A nanobody against a Priunavirus receiver domain protein

The surface covered by this nanobody consisted of an exposed β-strand, the loop leading into it, and neighbouring helical residues. It belonged to the cyclic-phosphate processing Receiver domain-containing protein of Priunavirus. All structures and binding changes described here were computed predictions, not observations.

Target sequence: MIKDKVLLWVDDERLPMNFLTELNHFKKILVAQDSKSAMMFIDRDKELITHIHLDNDLGEQVEGRDIFNTVEAMVFFEEFPALESITVHTSNPAAAESMMSAKKFLADMGVTLTRVHY

Starting nanobody: DVQLVESGGGLVQPGGSLRLSCAASGDTSPALLNGWYRQAPGKQRELVATIDSGGTINYADSVKGRFTISRDNAKNTVYLQMNSLRPEDTAVYYCNALKFRHEGELYNYWGQGTLVTVSS

Backbone model:
């Protein structure tokens, strides 16, 4: 079944058009530049979001890995039914190791986890 | 909301030229990215050209030097000048706009397409 793709882009500095070449694949793109916006979009659109891009350093006390941990818990409780993919960006090795440790669990739930460098 | 309407398609001989237009109506605030895509029968839709809000332009390799994208913000219209047309350029051409509908929410808007046929 073909379904609409919705990207949640969580990054306080970067915009998706500067880093992705195939934005036309998404029906809509939710651009969250802070954790409050990210959690609002997640709460509102968890039934629709298919792709998440997540930067760890958001310039605030709440970090991308805190959002990632929430998303991981939601996947475990089957509260994120449309999610296909999470892409994480971080230059912080500890954050990367922490988030990437969930790769097998997420794959078992049908969610691909990838780390990217910019 | 935004509606995009393509025009300018038609039948043309190889080596000929066509100019496609994409007129926007509704919310006419500037798009972050405008583009032209094409889809030949039985193939996936492919990028032809883009122009962003700052005027940065990108072309697919297959059309570089032959096609020119441009934008007239006063008319809310994006153009694709297609020169030196070849049979492999035959496709339905779609215009696209990526723009905010609400704060933080970007939507991809698509036109219904205009057919370009390059045939002797």
């Amino acid at each position: 079944m073909i379904k609409d793709k919705v990207l949640l882009w969580v990054d306080d500095e970067r915009l998706p058009m500067n880093f992705l070449t195939e934005l036309n694949h998404f029906k809509k793109i939710l651009v969250a530049q802070d954790s409050k916006s990210a959690m609002m979009f997640i709460d509102r659109d968890k039934e629709l979001i298919t792709h998440i891009h997540l930067d760890n350093d958001l310039g605030e006390q709440v970090e991308g890995r805190d959002i990632f941990n929430t998303v991981e818990a939601m996947v475990f409780f089957e509260e994120f039914p449309a999610l296909e993919s999470i892409t994480v960006h971080t230059s912080n090795p500890a954050a990367a190791e922490s988030m990437m440790s969930a790769k097998k669990f997420l794959a078992d739930m049908g969610v691909t986890l990838t780390r990217v460098h910019y | 909301d935004v509606q995009l309407v393509e025009s300018g398609g038609g039948l043309v001989q190889p080596g000929g030229s066509l100019r496609l237009s994409c007129a926007a109506s509704g919310d006419t605030s500037p798009a972050l990215l405008n583009g032209w895509y094409r889809q030949a029968p039985g193939k996936q839709r492919e990028l032809v050209a883009t122009i962003d809000s700052g005027g940065t332009i990108n072309y697919a390799d297959s059309v570089k030097g032959r096609f020119t994208i441009s934008r007239d913000n006063a008319k809310n219209t994006v153009y694709l000048q297609m020169n030196s047309l070849r049979p492999e350029d035959t496709a339905v051409y779609y215009c696209n706009a990526l723009k905010f509908r609400h704060e933080g929410e970007l939507y991809n808007y698509w036109g219904q397409g205009t057919l370009v046929t390059v045939s002797s």

Numbering ran sequentially along each chain, not by an antibody scheme. The binder's CDR3 lay along the target strand, with Gly104, Leu106 and Asn108 pairing backbone to backbone with target Val31, Ile29 and Lys27. Binder Glu105 formed a salt bridge with target Arg44, and framework residues Tyr37 and Trp110 rested on target Asn24. Each mutant was built on and compared with the reference, the best design so far, which was initially this nanobody.

Leu106→Val/Tyr107→Asn/Asn108→Arg had far lower predicted affinity than the reference. In the reference CDR3, Leu106 had packed against target Ile29 and Val31, Tyr107 had leaned on target Lys28, and Asn108 had hydrogen-bonded to the target backbone at Leu23 and Phe26. The mutant could not be placed reliably, so lost packing and crowding by arginine were only possible explanations.

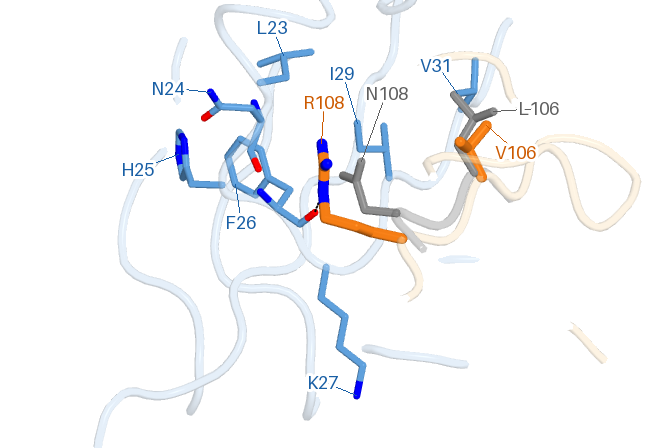
Asn108→Arg and Leu106→Val are shown with old side chains gray, new ones orange, and target residues, including Leu23, Phe26, Ile29 and Val31, blue. Dashes in these pictures mark polar contacts in a single prediction; the description keeps to bonds found in a majority of the models.

Gly104→Leu/Glu105→Asp/Tyr107→Asn was expected to bind much less avidly than the reference. Besides its salt bridge, Glu105 had lain against target Leu30 and Phe41. Aspartate kept the charge but may have been too short for those contacts, although no dependable structure emerged and the blame could not be divided.

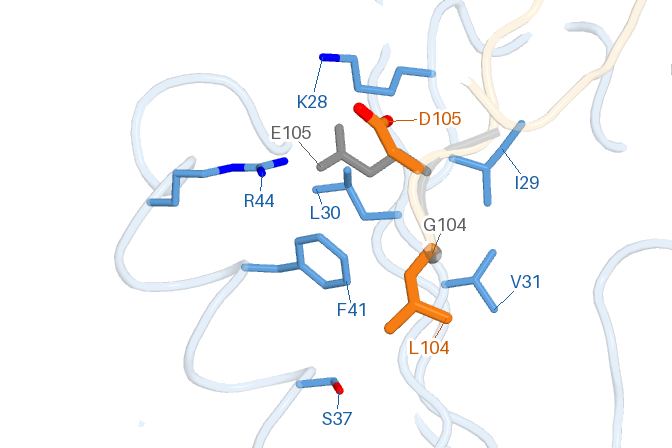
Glu105→Asp and Gly104→Leu are shown near target Leu30, Val31, Phe41 and Arg44.

For Gly104→Asn/Leu106→His, computed affinity was severely compromised. Both positions had paired with the target strand, and the mutant's placement was uncertain. A side chain at 104 may have disturbed that pairing, or polar histidine may have suited target Ile29 and Val31 poorly.

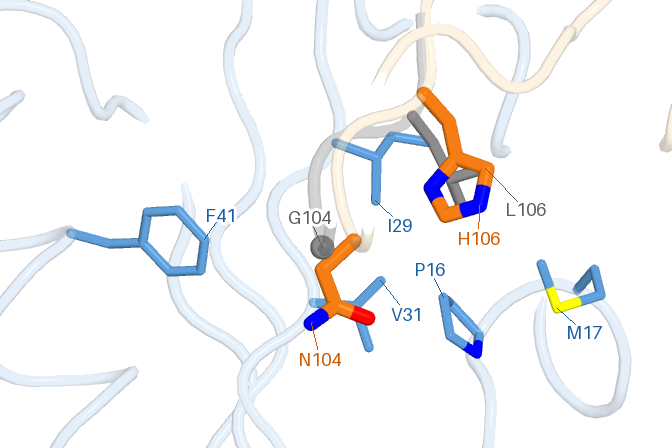
Leu106→His and Gly104→Asn are shown with target Met17, Ile29, Val31 and Phe41.

The modelled affinity of Glu103→Arg/Tyr107→Ser was lower than the reference's. In CDR3, Glu103 had grazed target Phe41, whereas arginine found no lasting partner. Ser107 only brushed target Lys27 and Lys28, suggesting that it was too small to replace tyrosine's packing on Lys28.

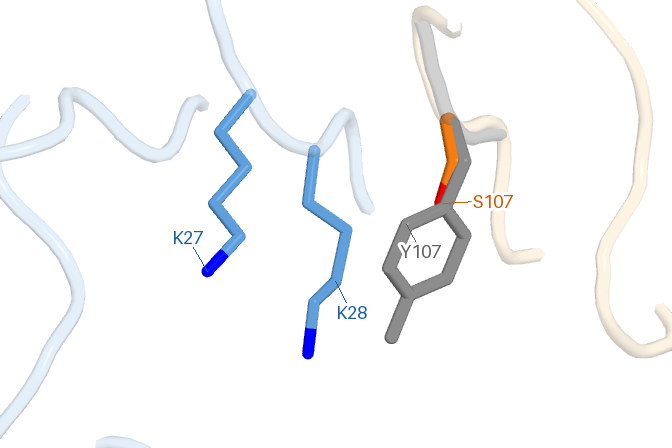
Tyr107→Ser is shown beside target Lys27 and Lys28.

Pro30→Gln/Thr56→Ile/Tyr107→Glu was predicted to bind far less avidly than the reference. Neither Pro30 in CDR1 nor Thr56 in CDR2 had held a stable contact, while Tyr107 had rested on target Lys28. With no trustworthy model of the mutant complex, the contacts did not explain the loss.

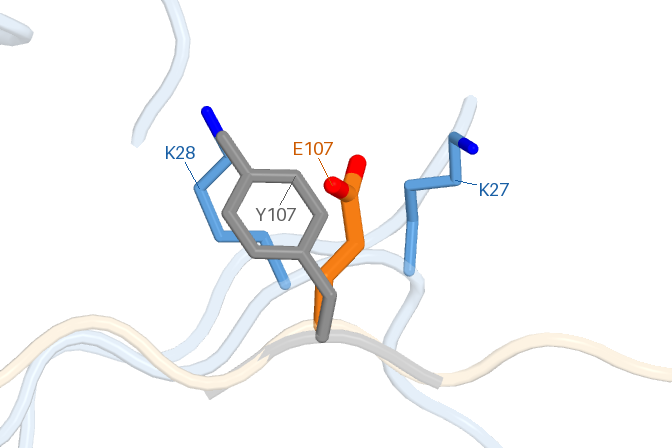
Tyr107→Glu is shown beside target Lys27 and Lys28.

Predicted affinity for Gly104→Asp/Leu106→Asp/Tyr107→His was badly compromised. The mutant had no well-defined position on the target. Among several possible causes, aspartate at 106 would have put a charge where leucine had covered the hydrophobic target residues Ile29 and Val31.

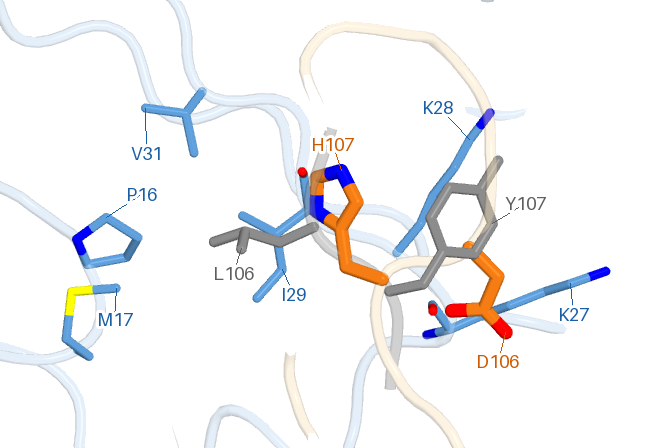
Leu106→Asp and Tyr107→His are laid onto the reference pose, near target Lys27, Lys28, Ile29 and Val31.

Leu32→Tyr/Gly104→Lys/Tyr107→Val seemed, by computation, to have lower affinity than the reference. Tyr32 in CDR1 still met target Met17, and Val107 still met target Lys28. Lys104 kept the backbone bond to target Val31 and added a hydrogen bond to Ser37 and packing on Phe41. However, binder Leu106 lost its packing on target Ile29 and Val31, which may have outweighed the additions.

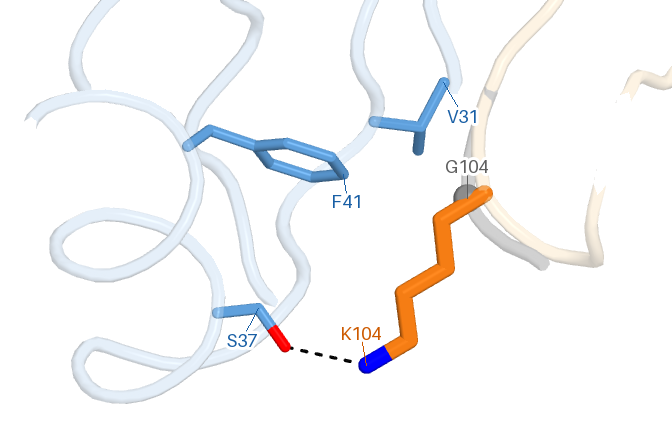
Gly104→Lys is shown with target Val31, Ser37 and Phe41.

Glu105→Pro/Asn108→Gln was expected to bind much more weakly than the reference. No reliable arrangement was found. Proline could not supply the salt bridge to target Arg44 and may have distorted the paired segment, while glutamine lengthened a side chain that had already reached the target loop.

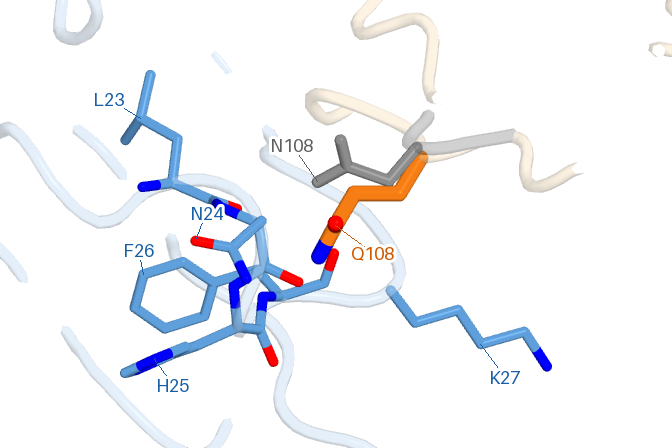
Asn108→Gln is laid onto the reference pose, beside target Leu23 through Lys27.

For Leu32→Phe/Tyr107→Arg/Asn108→Glu, modelled affinity was greatly compromised. The new contacts could not be established. Arginine may have been repelled by target Lys28, and glutamate lacked the amide with which asparagine could donate hydrogen bonds to the target loop's backbone.

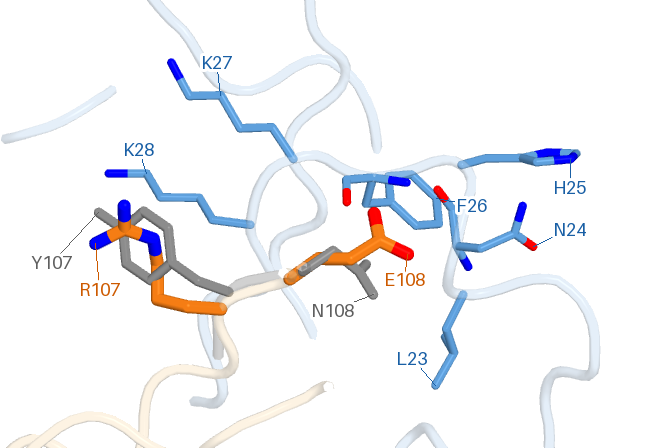
Asn108→Glu and Tyr107→Arg are laid onto the reference pose, beside target Leu23 through Lys28.

Leu33→Arg/Phe100→Glu had higher predicted affinity than the reference. Neither Leu33 in CDR1 nor Phe100 in CDR3 had consistently touched the target. Arg33 now grazed target Met17, Glu100 remained out of contact, and binder Tyr107 gained a hydrogen bond to target Lys28. The benefit may therefore have been indirect, and neither replacement could be credited alone. Both were carried into the new reference.

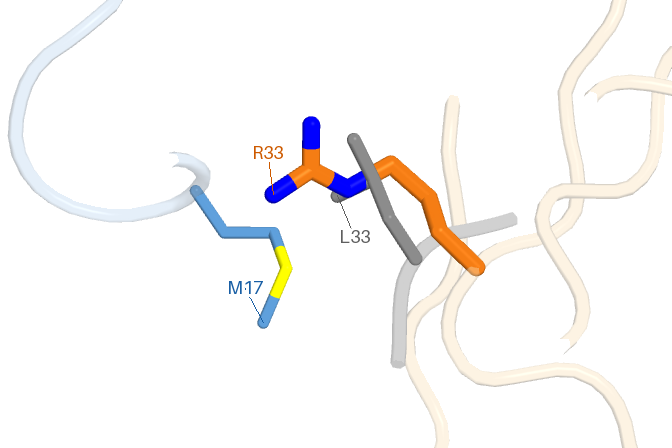
Leu33→Arg is shown near target Met17.

Leu32→Met/Leu106→Tyr/Tyr107→Glu was expected to bind about as well as the reference. Met32, like leucine, only skimmed target Met17. Tyr106 kept the backbone bond to target Ile29 and packed against Met17 and Val31, suggesting room for an aromatic ring. Glu107 gave up tyrosine's hydrogen bond and most of its contact with target Lys28, while binder Arg33 gained a bond to the backbone of target Met17. These changes may have cancelled, and none was kept.

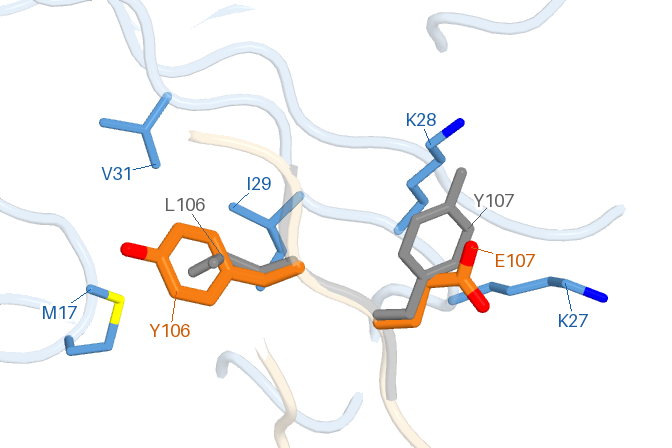
Leu106→Tyr and Tyr107→Glu are shown with target Met17, Lys28, Ile29 and Val31.

Computed affinity for Asn58→Glu/Glu103→Pro/Tyr107→Glu was improved. Position 58 in CDR2 had no persistent contact before or after, and Pro103 lost a faint touch on target Phe41. Glu107 lay against target Lys28 without tyrosine's hydrogen bond. Its charge may have suited the nearby lysines, or proline may have stiffened CDR3. Since Tyr107→Glu had also appeared in mutants that did not improve, any benefit from it seemed to depend on its company. This mutant became the reference.

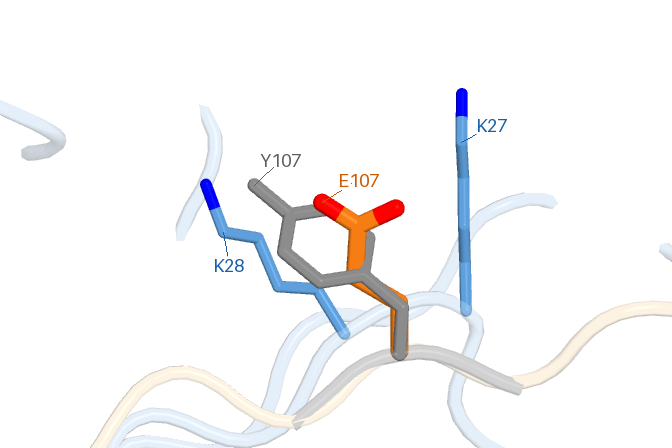
Tyr107→Glu is shown with target Lys27 and Lys28.

The predicted affinity of Gly104→Ser/Glu107→Ser fell below that of the reference. Ser104 kept the backbone bond to target Val31 and also packed against it. Binder Leu32 gained contact with target Met17, as did binder Arg33 and Leu98 with target Leu20. Ser107, however, scarcely reached target Lys27 and Lys28, again suggesting that serine was too short there.

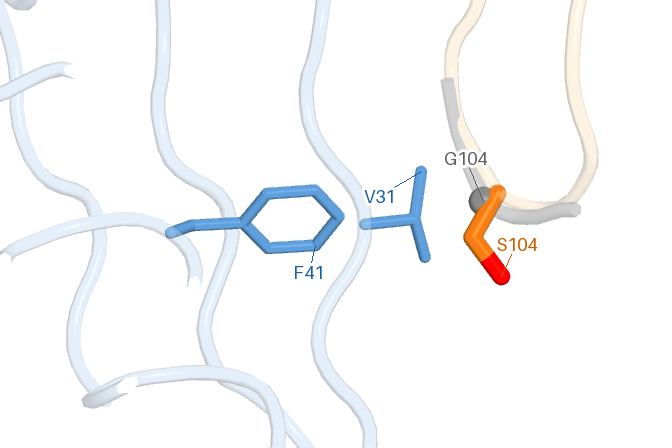
Gly104→Ser is shown with target Val31 and Phe41.

Arg33→Lys/Glu107→Leu/Asn108→Gln was expected to bind less avidly than the reference. Lys33 traded a faint touch on target Leu23 for packing on Leu20, and Leu107 stayed against target Lys28. Gln108 kept asparagine's bonds and added one to the backbone of target Asn24, while binder Leu32 and Leu98 gained packing. These richer contacts did not explain the decline, though losing the negative charge at 107 may have contributed.

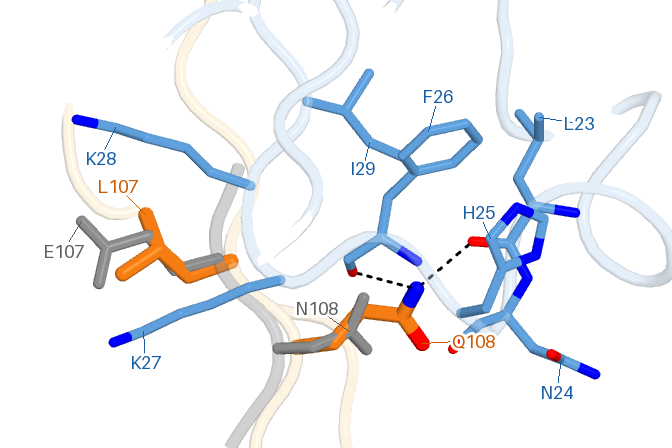
Asn108→Gln and Glu107→Leu are shown along target Leu23 through Ile29.

For Asn34→Asp/Arg101→Met/His102→Ala, predicted affinity was essentially unaltered. Position 34 in CDR1 and positions 101 and 102 in CDR3 made no sustained target contact with either old or new side chains, which probably explained their tolerance. The reference was retained.

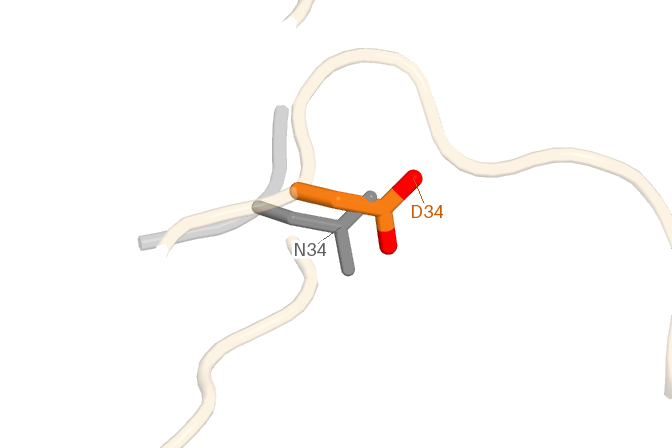
Asn34→Asp is shown, with no target residue close enough to draw.

Asn34→Asp/Ile57→Thr seemed to have about the same computed affinity as the reference. Like position 34, position 57 in CDR2 did not engage the target before or after, so a more polar side chain presumably mattered little. Neither replacement was kept.

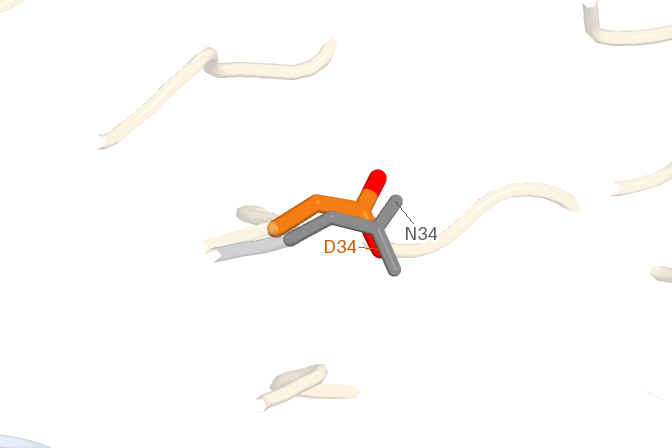
Asn34→Asp is shown in this mutant, with no target residue within drawing range.

The best design overall was Leu33→Arg/Asn58→Glu/Phe100→Glu/Glu103→Pro/Tyr107→Glu. It was predicted to bind far better than the starting nanobody, although its interface was modelled with only moderate confidence.

Its sequence: DVQLVESGGGLVQPGGSLRLSCAASGDTSPALRNGWYRQAPGKQRELVATIDSGGTIEYADSVKGRFTISRDNAKNTVYLQMNSLRPEDTAVYYCNALKERHPGELENYWGQGTLVTVSS

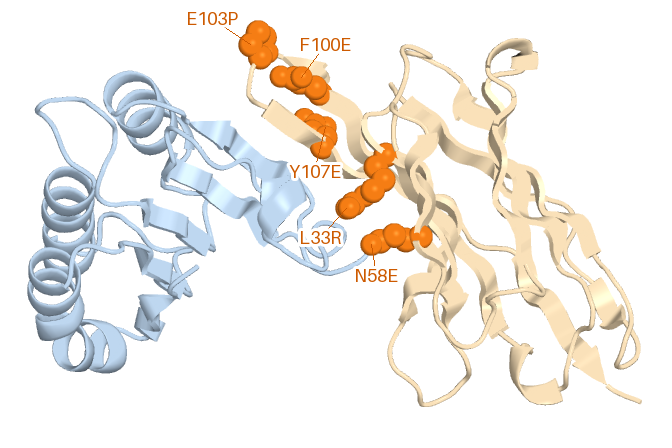
The whole final complex is shown with the target pale blue, the binder pale orange, and side chains that differ from the start as orange spheres.

The predictions favored a binder whose residues 104 to 108 paired with the target strand, supported by Tyr37 and Trp110 on target Asn24. They favored glycine at 104, glutamate at 105 to reach target Arg44 across Leu30 and Phe41, and asparagine at 108 to bond to the target loop's backbone. Every mutant that altered one of these fared worse, though always alongside other replacements. Position 106 appeared to need a sizeable hydrophobic side chain over target Val31, with leucine retained and tyrosine tolerated. Position 107 appeared to need enough length to lie along target Lys28, as tyrosine or, in a suitable background, glutamate did.

The predictions argued against valine, histidine or aspartate at 106, against serine or asparagine at 107, and against treating extra contacts as progress. The favored combinations left the backbone pairing intact and mostly changed residues at or beyond the edge of the interface.